Biochemist: How can a small protein grip a site that combines an extended strand, with backbone groups to hydrogen-bond, and a greasy helical surface bordered by charges? The target is an ArnR1-like winged helix-turn-helix domain-containing protein from Thermoprotei, and the design is a 72-residue minibinder.

Target: MAAPGKSKELKIITRPAITIADIINDVRKIALLQTIKSFGEITEKALIYLVKNIQDKDVNLGYRFFEIAGSLSSKELKEDIIALLYLGLLETNPRNKKLRVTSEGLEFLENHANKLGENAEKIPQLVEELRSKIIPIDAEQELSFKLLRISRRRRRR

Starting design: MTRRQRREARKLARFLHLLANFYGVTLRIEVLPVDEDGRAVFNVKAEGEYDDAYGVYDFIEDLRKITIEVEE

Co-folded model of the target and the binder:
Amino acid sequence: MAAPGKSKELKIITRPAITIADIINDVRKIALLQTIKSFGEITEKALIYLVKNIQDKDVNLGYRFFEIAGSLSSKELKEDIIALLYLGLLETNPRNKKLRVTSEGLEFLENHANKLGENAEKIPQLVEELRSKIIPIDAEQELSFKLLRISRRRRRR
Amino acid sequence: MTRRQRREARKLARFLHLLANFYGVTLRIEVLPVDEDGRAVFNVKAEGEYDDAYGVYDFIEDLRKITIEVEE
Repeated sequence: MAAPGKSKELKIITRPAITIADIINDVRKIALLQTIKSFGEITEKALIYLVKNIQDKDVNLGYRFFEIAGSLSSKELKEDIIALLYLGLLETNPRNKKLRVTSEGLEFLENHANKLGENAEKIPQLVEELRSKIIPIDAEQELSFKLLRISRRRRRR
Repeated sequence: MTRRQRREARKLARFLHLLANFYGVTLRIEVLPVDEDGRAVFNVKAEGEYDDAYGVYDFIEDLRKITIEVEE
């Protein structure tokens, strides 16, 4: 307790938000969900680089990327991750903060992956081609989270 | 609170925990009675797990993107 992190108290009031019906024809979100399913559990950083590399191979998923402080970033990709978390099609693993597709997300893909057209097959293929390049990025970010958790536990008494 | 309202509150609380985990933020959530419009209301204490001021602020900013009203 000698150096607790900053905290904030909030009052959160819900209001109408996006629904499953809002995204059944959203090819970008469907493709992102398929990408995550094909890779498996993945850190945000690794997912950013995976999607960038898929697009570099001429499979346009609809994301724009820019570099900030030596790190790749995409506003649209972050917005889609948040929306898919809200809808319950993605979840985070509480131990390692990795993203994974839920059973509801798998069902959604069963019903809507056909809307990807030829990308329904191209995306899984490219994910496998890129896996060896993405795994080290994923592992580095996961290790970074573990080291930060260890440091914080030592500060808490 | 109705059964439907209780289900919606639990779904949102799950989302809050999942999003917070993404930013390394720990939450304590108290579910309050619905407001006059039947909307779920929560008191939330959010605390960062590491270089934590940025995590908490990013969490709050991303909550607003899902059309969730946040009062500080």

Structural biologist: We can compare a series of mutants, each against the best so far, which we call the working design. All structures and binding changes here are computed, not measured.

Biochemist: Is the G48S mutant worse at binding than the starting design?

Structural biologist: No, it's predicted to be better. The start has no reliable bound arrangement, whereas S48, on binder strand 2, forms a backbone hydrogen bond with target K6. Serine is less flexible than glycine and may steady the strand. This becomes the working design.

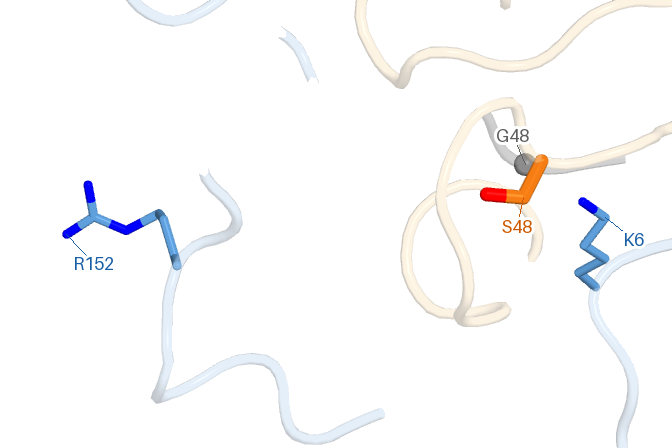
G48S near target K6 and R152, with the old side chain gray, the new one orange and target residues blue. The close-ups each come from a single predicted structure, whose polar contacts are dashed; the text counts only contacts that most of the models share.

Biochemist: Would F22H, N43I and D62Y together be a gain or a loss?

Structural biologist: A large predicted loss. The binder no longer settles convincingly on the target. Its F22, on helix 1, normally lies against target I81, L85, T92 and L99, a mostly nonpolar patch that probably suits histidine poorly. The other edits may share the blame.

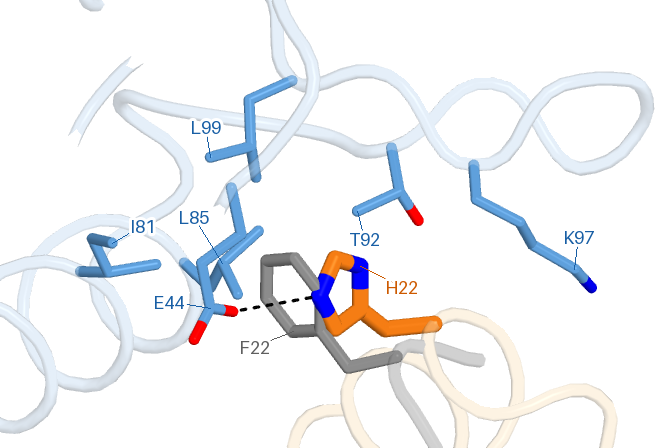
F22H with target E44, I81, L85, T92, K97 and L99.

Biochemist: Does N21E make this a weaker binder?

Structural biologist: Yes, weaker in the model. Binder N21 hydrogen-bonds to target T92 and touches K97, but with glutamate the binder's placement becomes uncertain. A carboxylate cannot donate hydrogen bonds as an amide does, which might matter.

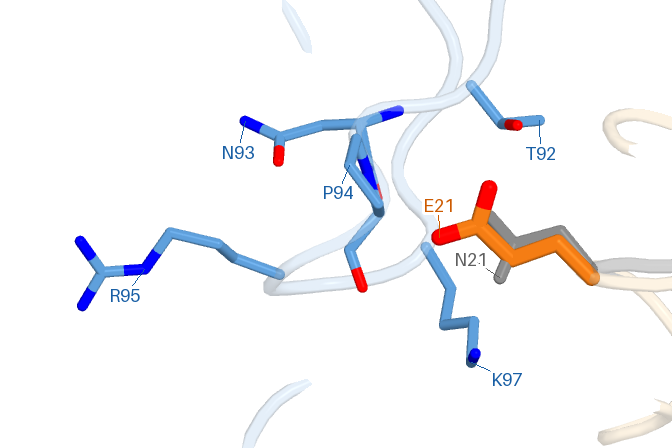
N21E laid onto the earlier design's pose, near target T92, P94 and K97.

Biochemist: Should L12H be avoided?

Structural biologist: No, it greatly boosts predicted binding. On binder helix 1, histidine keeps leucine's packing against target T14 and Y86 and adds a hydrogen bond to Y86. A polar ring seems well matched to these hydroxyl-bearing neighbours. The edit is kept.

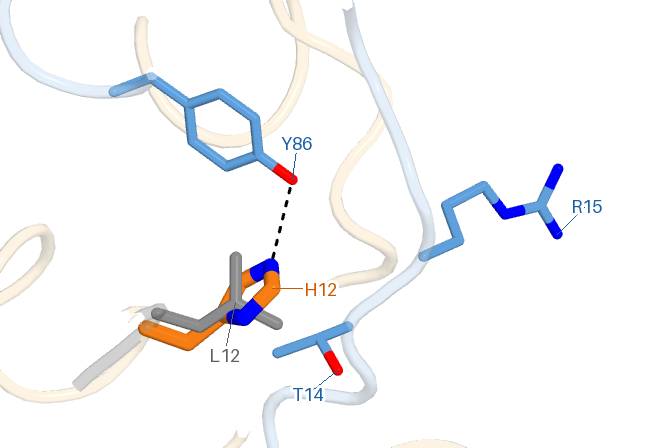
L12H beside target T14, R15 and Y86.

Biochemist: What's the effect of H12F, Y23F and A46V?

Structural biologist: Negative, and strongly so in the prediction. Binder F12 still packs but loses the hydrogen bond to target Y86, while binder F23 loses the one to target K78. Valine's added contact with target L10 apparently cannot compensate.

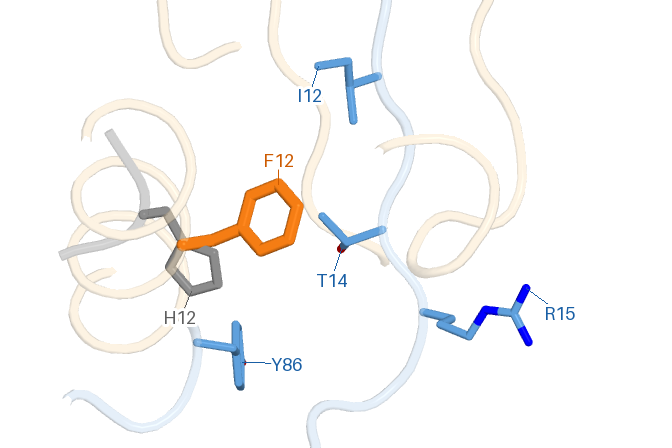
H12F among target I12, T14, R15 and Y86.

Biochemist: Is it true that L18R, D58Q and T67I would leave binding unaffected?

Structural biologist: No, predicted binding rises. Binder L18 touches target T92, whereas arginine hydrogen-bonds to the target backbone at L85 and Y86 and lies against E91. The other new side chains only graze the target, so arginine is the likeliest contributor, though it isn't tested alone. All three carry forward.

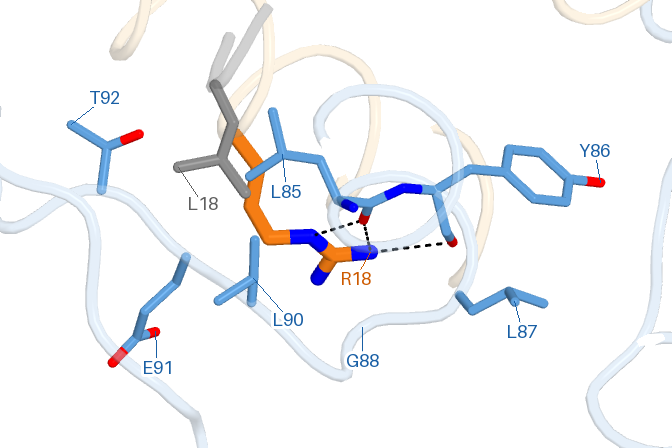
L18R with target L85, Y86, E91 and T92.

Biochemist: Is the H12F, R39N, E69R mutant worse than the working design?

Structural biologist: Yes, it's predicted to be far worse. Binder position 12 again loses its hydrogen bond to target Y86, position 39 shifts from target I13 and T14 to R15, and position 69 loses its backbone pairing with target I13.

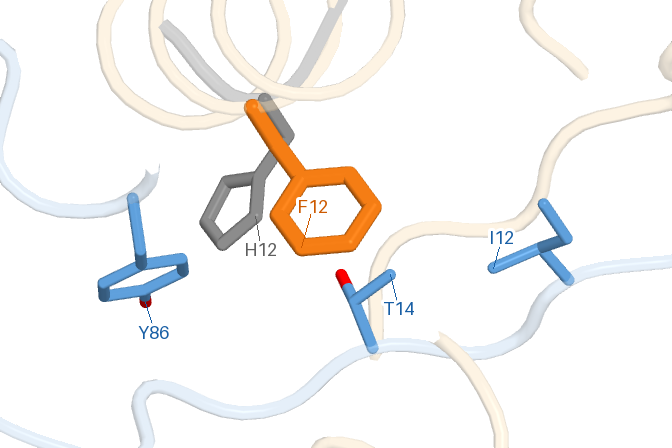
H12F beside target I12, T14 and Y86.

Biochemist: Would H12F and E69R be a gain or a loss with N21H instead?

Structural biologist: A computed loss. Here binder R69 keeps its backbone bond, and H21 touches target T92 and P94 as asparagine does. The missing hydrogen bond to target Y86 is the recurring suspect.

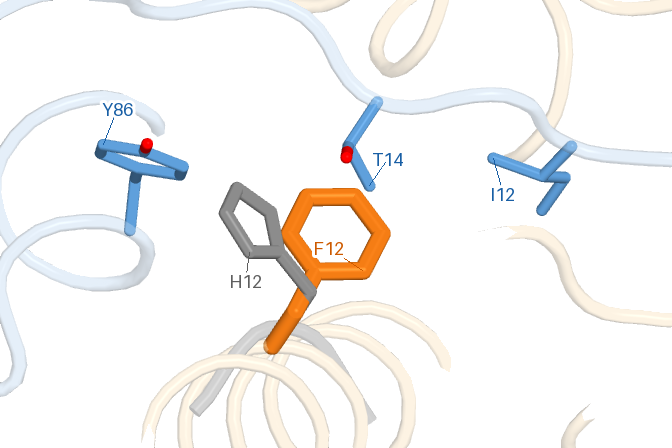
H12F with target I12, T14 and Y86.

Biochemist: Do R39N, D62K and E72D weaken the binder?

Structural biologist: No, predicted binding is about the same. Binder N39 still touches target T14, the lysine keeps aspartate's contact with target I82, and binder D72 preserves the salt bridge to target K8. Retaining those contacts may explain the tolerance. The working design stays as it is.

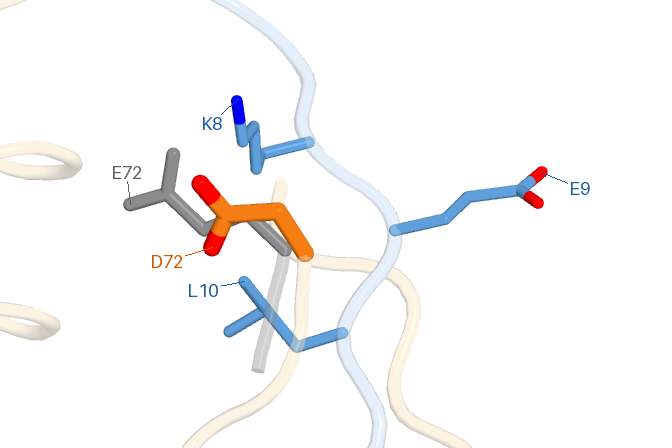
E72D near target K8, E9 and L10.

Biochemist: Should the combination of F22M, I60L and I66K be avoided?

Structural biologist: Yes, modelled binding drops. Methionine keeps target L99 but gives up the ring's contacts with target E44, K78, I81 and L85. On binder helix 2, K66 loses isoleucine's packing against target I82 and Y86, while the contacts of binder position 60 persist. Poorer coverage of the nonpolar surface is a plausible cause.

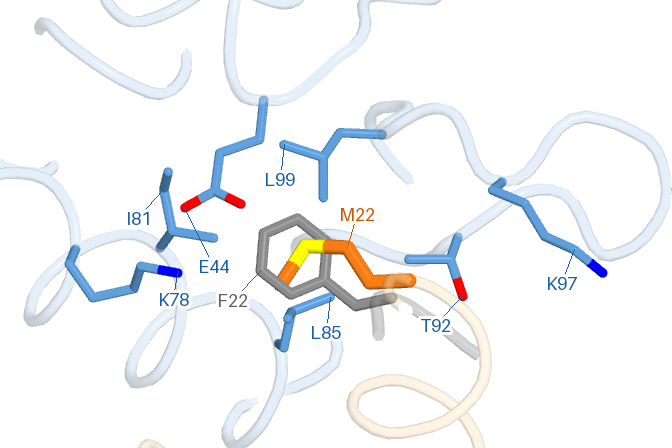
F22M among target E44, K78, I81, L85, T92 and L99.

Biochemist: What's the effect of K45H, Y57N and I66L?

Structural biologist: Positive, by prediction. Binder H45 adds hydrogen bonds to target S7 and E9, where lysine only rests against E9. Binder L66 retains target I82 and Y86 and also reaches A17. These gains may outweigh the asparagine's fainter contact with target K8. All three edits are kept.

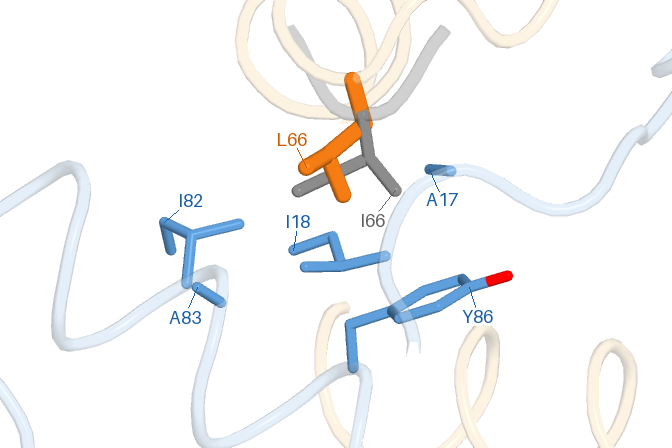
I66L with target A17, I18, I82 and Y86.

Biochemist: Would H12F, A40F and N43L leave binding unaffected?

Structural biologist: No, it's expected to drop sharply. Binder F40 and L43 gain packing on target P16 and K11, respectively, but position 40 loses some hydrogen bonding to target T14, and binder F12 cannot hydrogen-bond to target Y86. Extra grease seems a poor substitute.

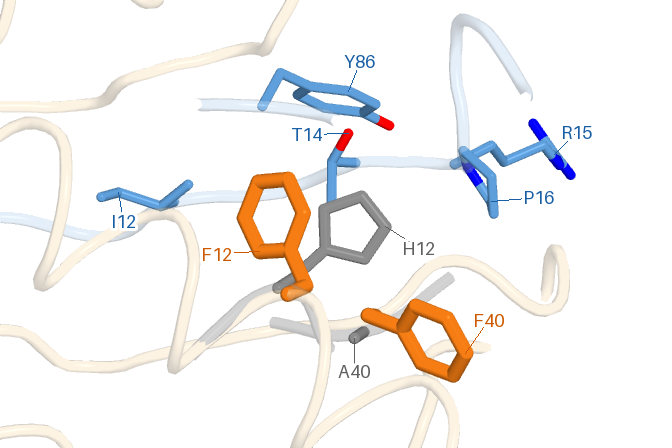
H12F and A40F near target T14, P16 and Y86.

Biochemist: Is the F42M, V70M, E72Y mutant worse at binding?

Structural biologist: Yes, far worse in the model. Binder M42 keeps its backbone pairing but no longer covers target T14, and binder M70 loses target I12. The tyrosine forfeits the salt bridge to target K8. Any of these could contribute.

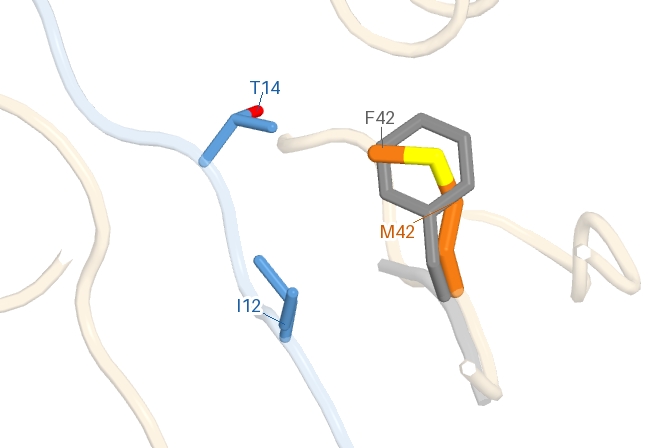
F42M beside target I12 and T14.

Biochemist: Would L16Y, E47Q and A53F be a gain or a loss?

Structural biologist: A large loss, as computed. Yet tyrosine adds a hydrogen bond to target T14, glutamine bonds to the target backbone at G5 and K6, and phenylalanine lies along target K6 to K8. Those contacts don't explain the result. Binder F22 does lose target I82 and L85, so added bulk may shift the fit.

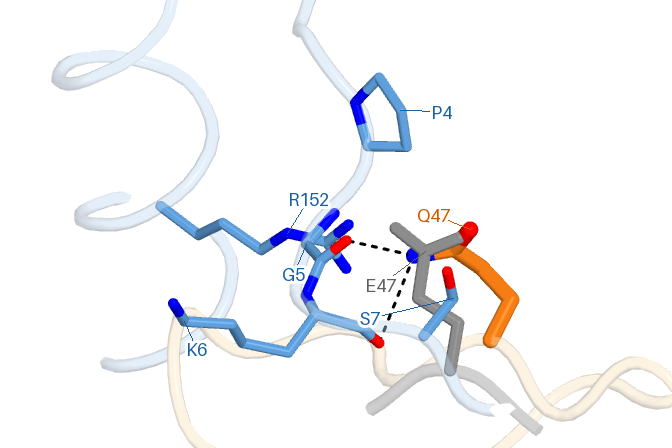
E47Q near target G5, K6, S7 and R152.

Biochemist: Do H45Y, I67G and E69R make this a weaker binder?

Structural biologist: No, a stronger one by prediction. Binder Y45 hydrogen-bonds to target S7 and lies against both S7 and E9. Binder R69 keeps its backbone bond with target I13 and adds packing there, while glycine largely lets go of target R15. No edit can take sole credit, and all three join the working design.

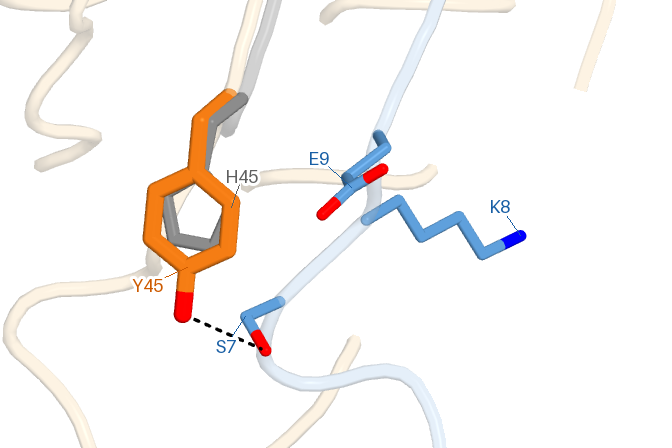
H45Y with target S7, K8 and E9.

Biochemist: Should Y23L, V34I and Y45H be avoided?

Structural biologist: Not necessarily; together they're predicted to be neutral. Leucine loses the hydrogen bond to target K78, histidine bonds to target E9 in place of S7, and binder position 34 makes no lasting contact either way. The K78 bond therefore looks dispensable here. The working design is unchanged.

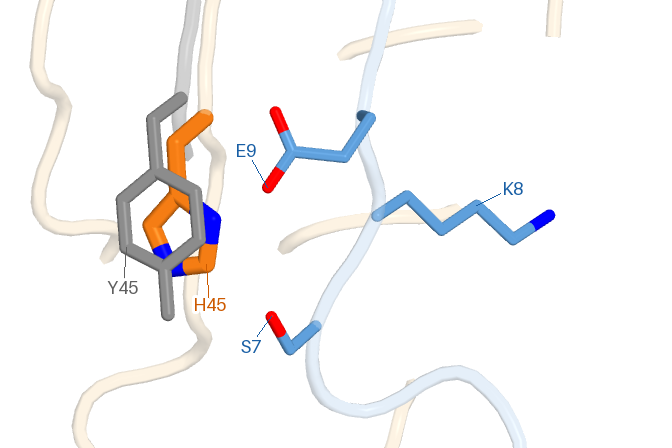
Y45H beside target S7, K8 and E9.

Biochemist: What's the effect of V44Y?

Structural biologist: Negative, with a large predicted drop. Like valine, tyrosine pairs with the backbone of target L10 and touches I12. However, binder H12 and Y45 lose their hydrogen bonds to target Y86 and S7, suggesting that the big ring pushes the interface out of alignment. Valine stays.

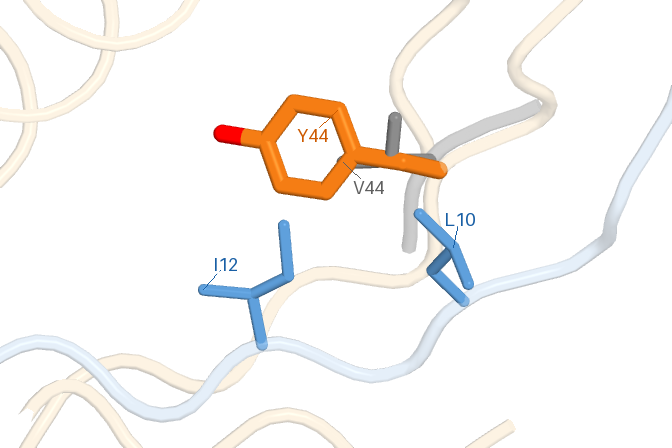
V44Y near target L10 and I12.

Biochemist: Which design comes out best overall?

Structural biologist: The one carrying L12H, L18R, K45Y, G48S, Y57N, D58Q, I66L, T67G and E69R relative to the start. It is predicted to bind far better, with a confidently modelled interface.

Final design: MTRRQRREARKHARFLHRLANFYGVTLRIEVLPVDEDGRAVFNVYAESEYDDAYGVNQFIEDLRKLGIRVEE

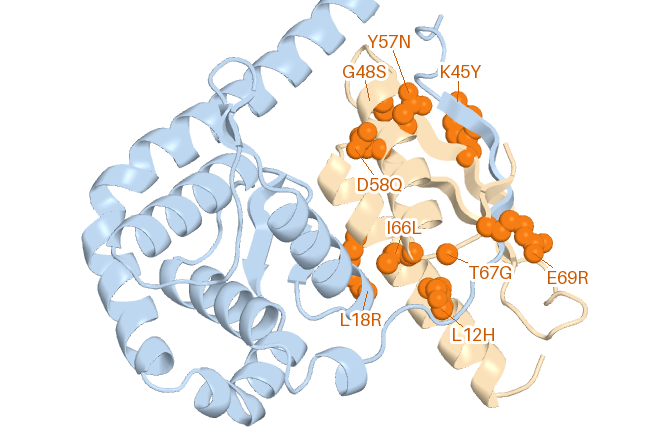
The whole final complex, with the target pale blue, the binder pale orange and side chains that differ from the start as orange spheres.

Biochemist: So what does this target want from a binder?

Structural biologist: The predictions favor backbone pairing along target K6 to T14, supplied by binder positions 40, 42, 44, 46 and 48, with 69 and 71 pairing from another strand. Along those binder strands, they favor serine over glycine at 48 and compact valine at 44. Grouped edits also suggest phenylalanine at 42, a hydrogen-bonding ring at 45, valine at 70 and an acid at 72 facing target K8.

On the binder's helices, the clearest preference is histidine at 12, which both packs against and hydrogen-bonds to target Y86. Less certainly, the model favors arginine at 18 to reach the target backbone, with phenylalanine at 22 and an aliphatic residue at 66 to cover nonpolar surface.

It disfavors glutamate at binder position 21 and tyrosine at 44, and every mutant with phenylalanine at 12 fares worse. Added contact seems to help only when the existing hydrogen bonds and packing largely survive.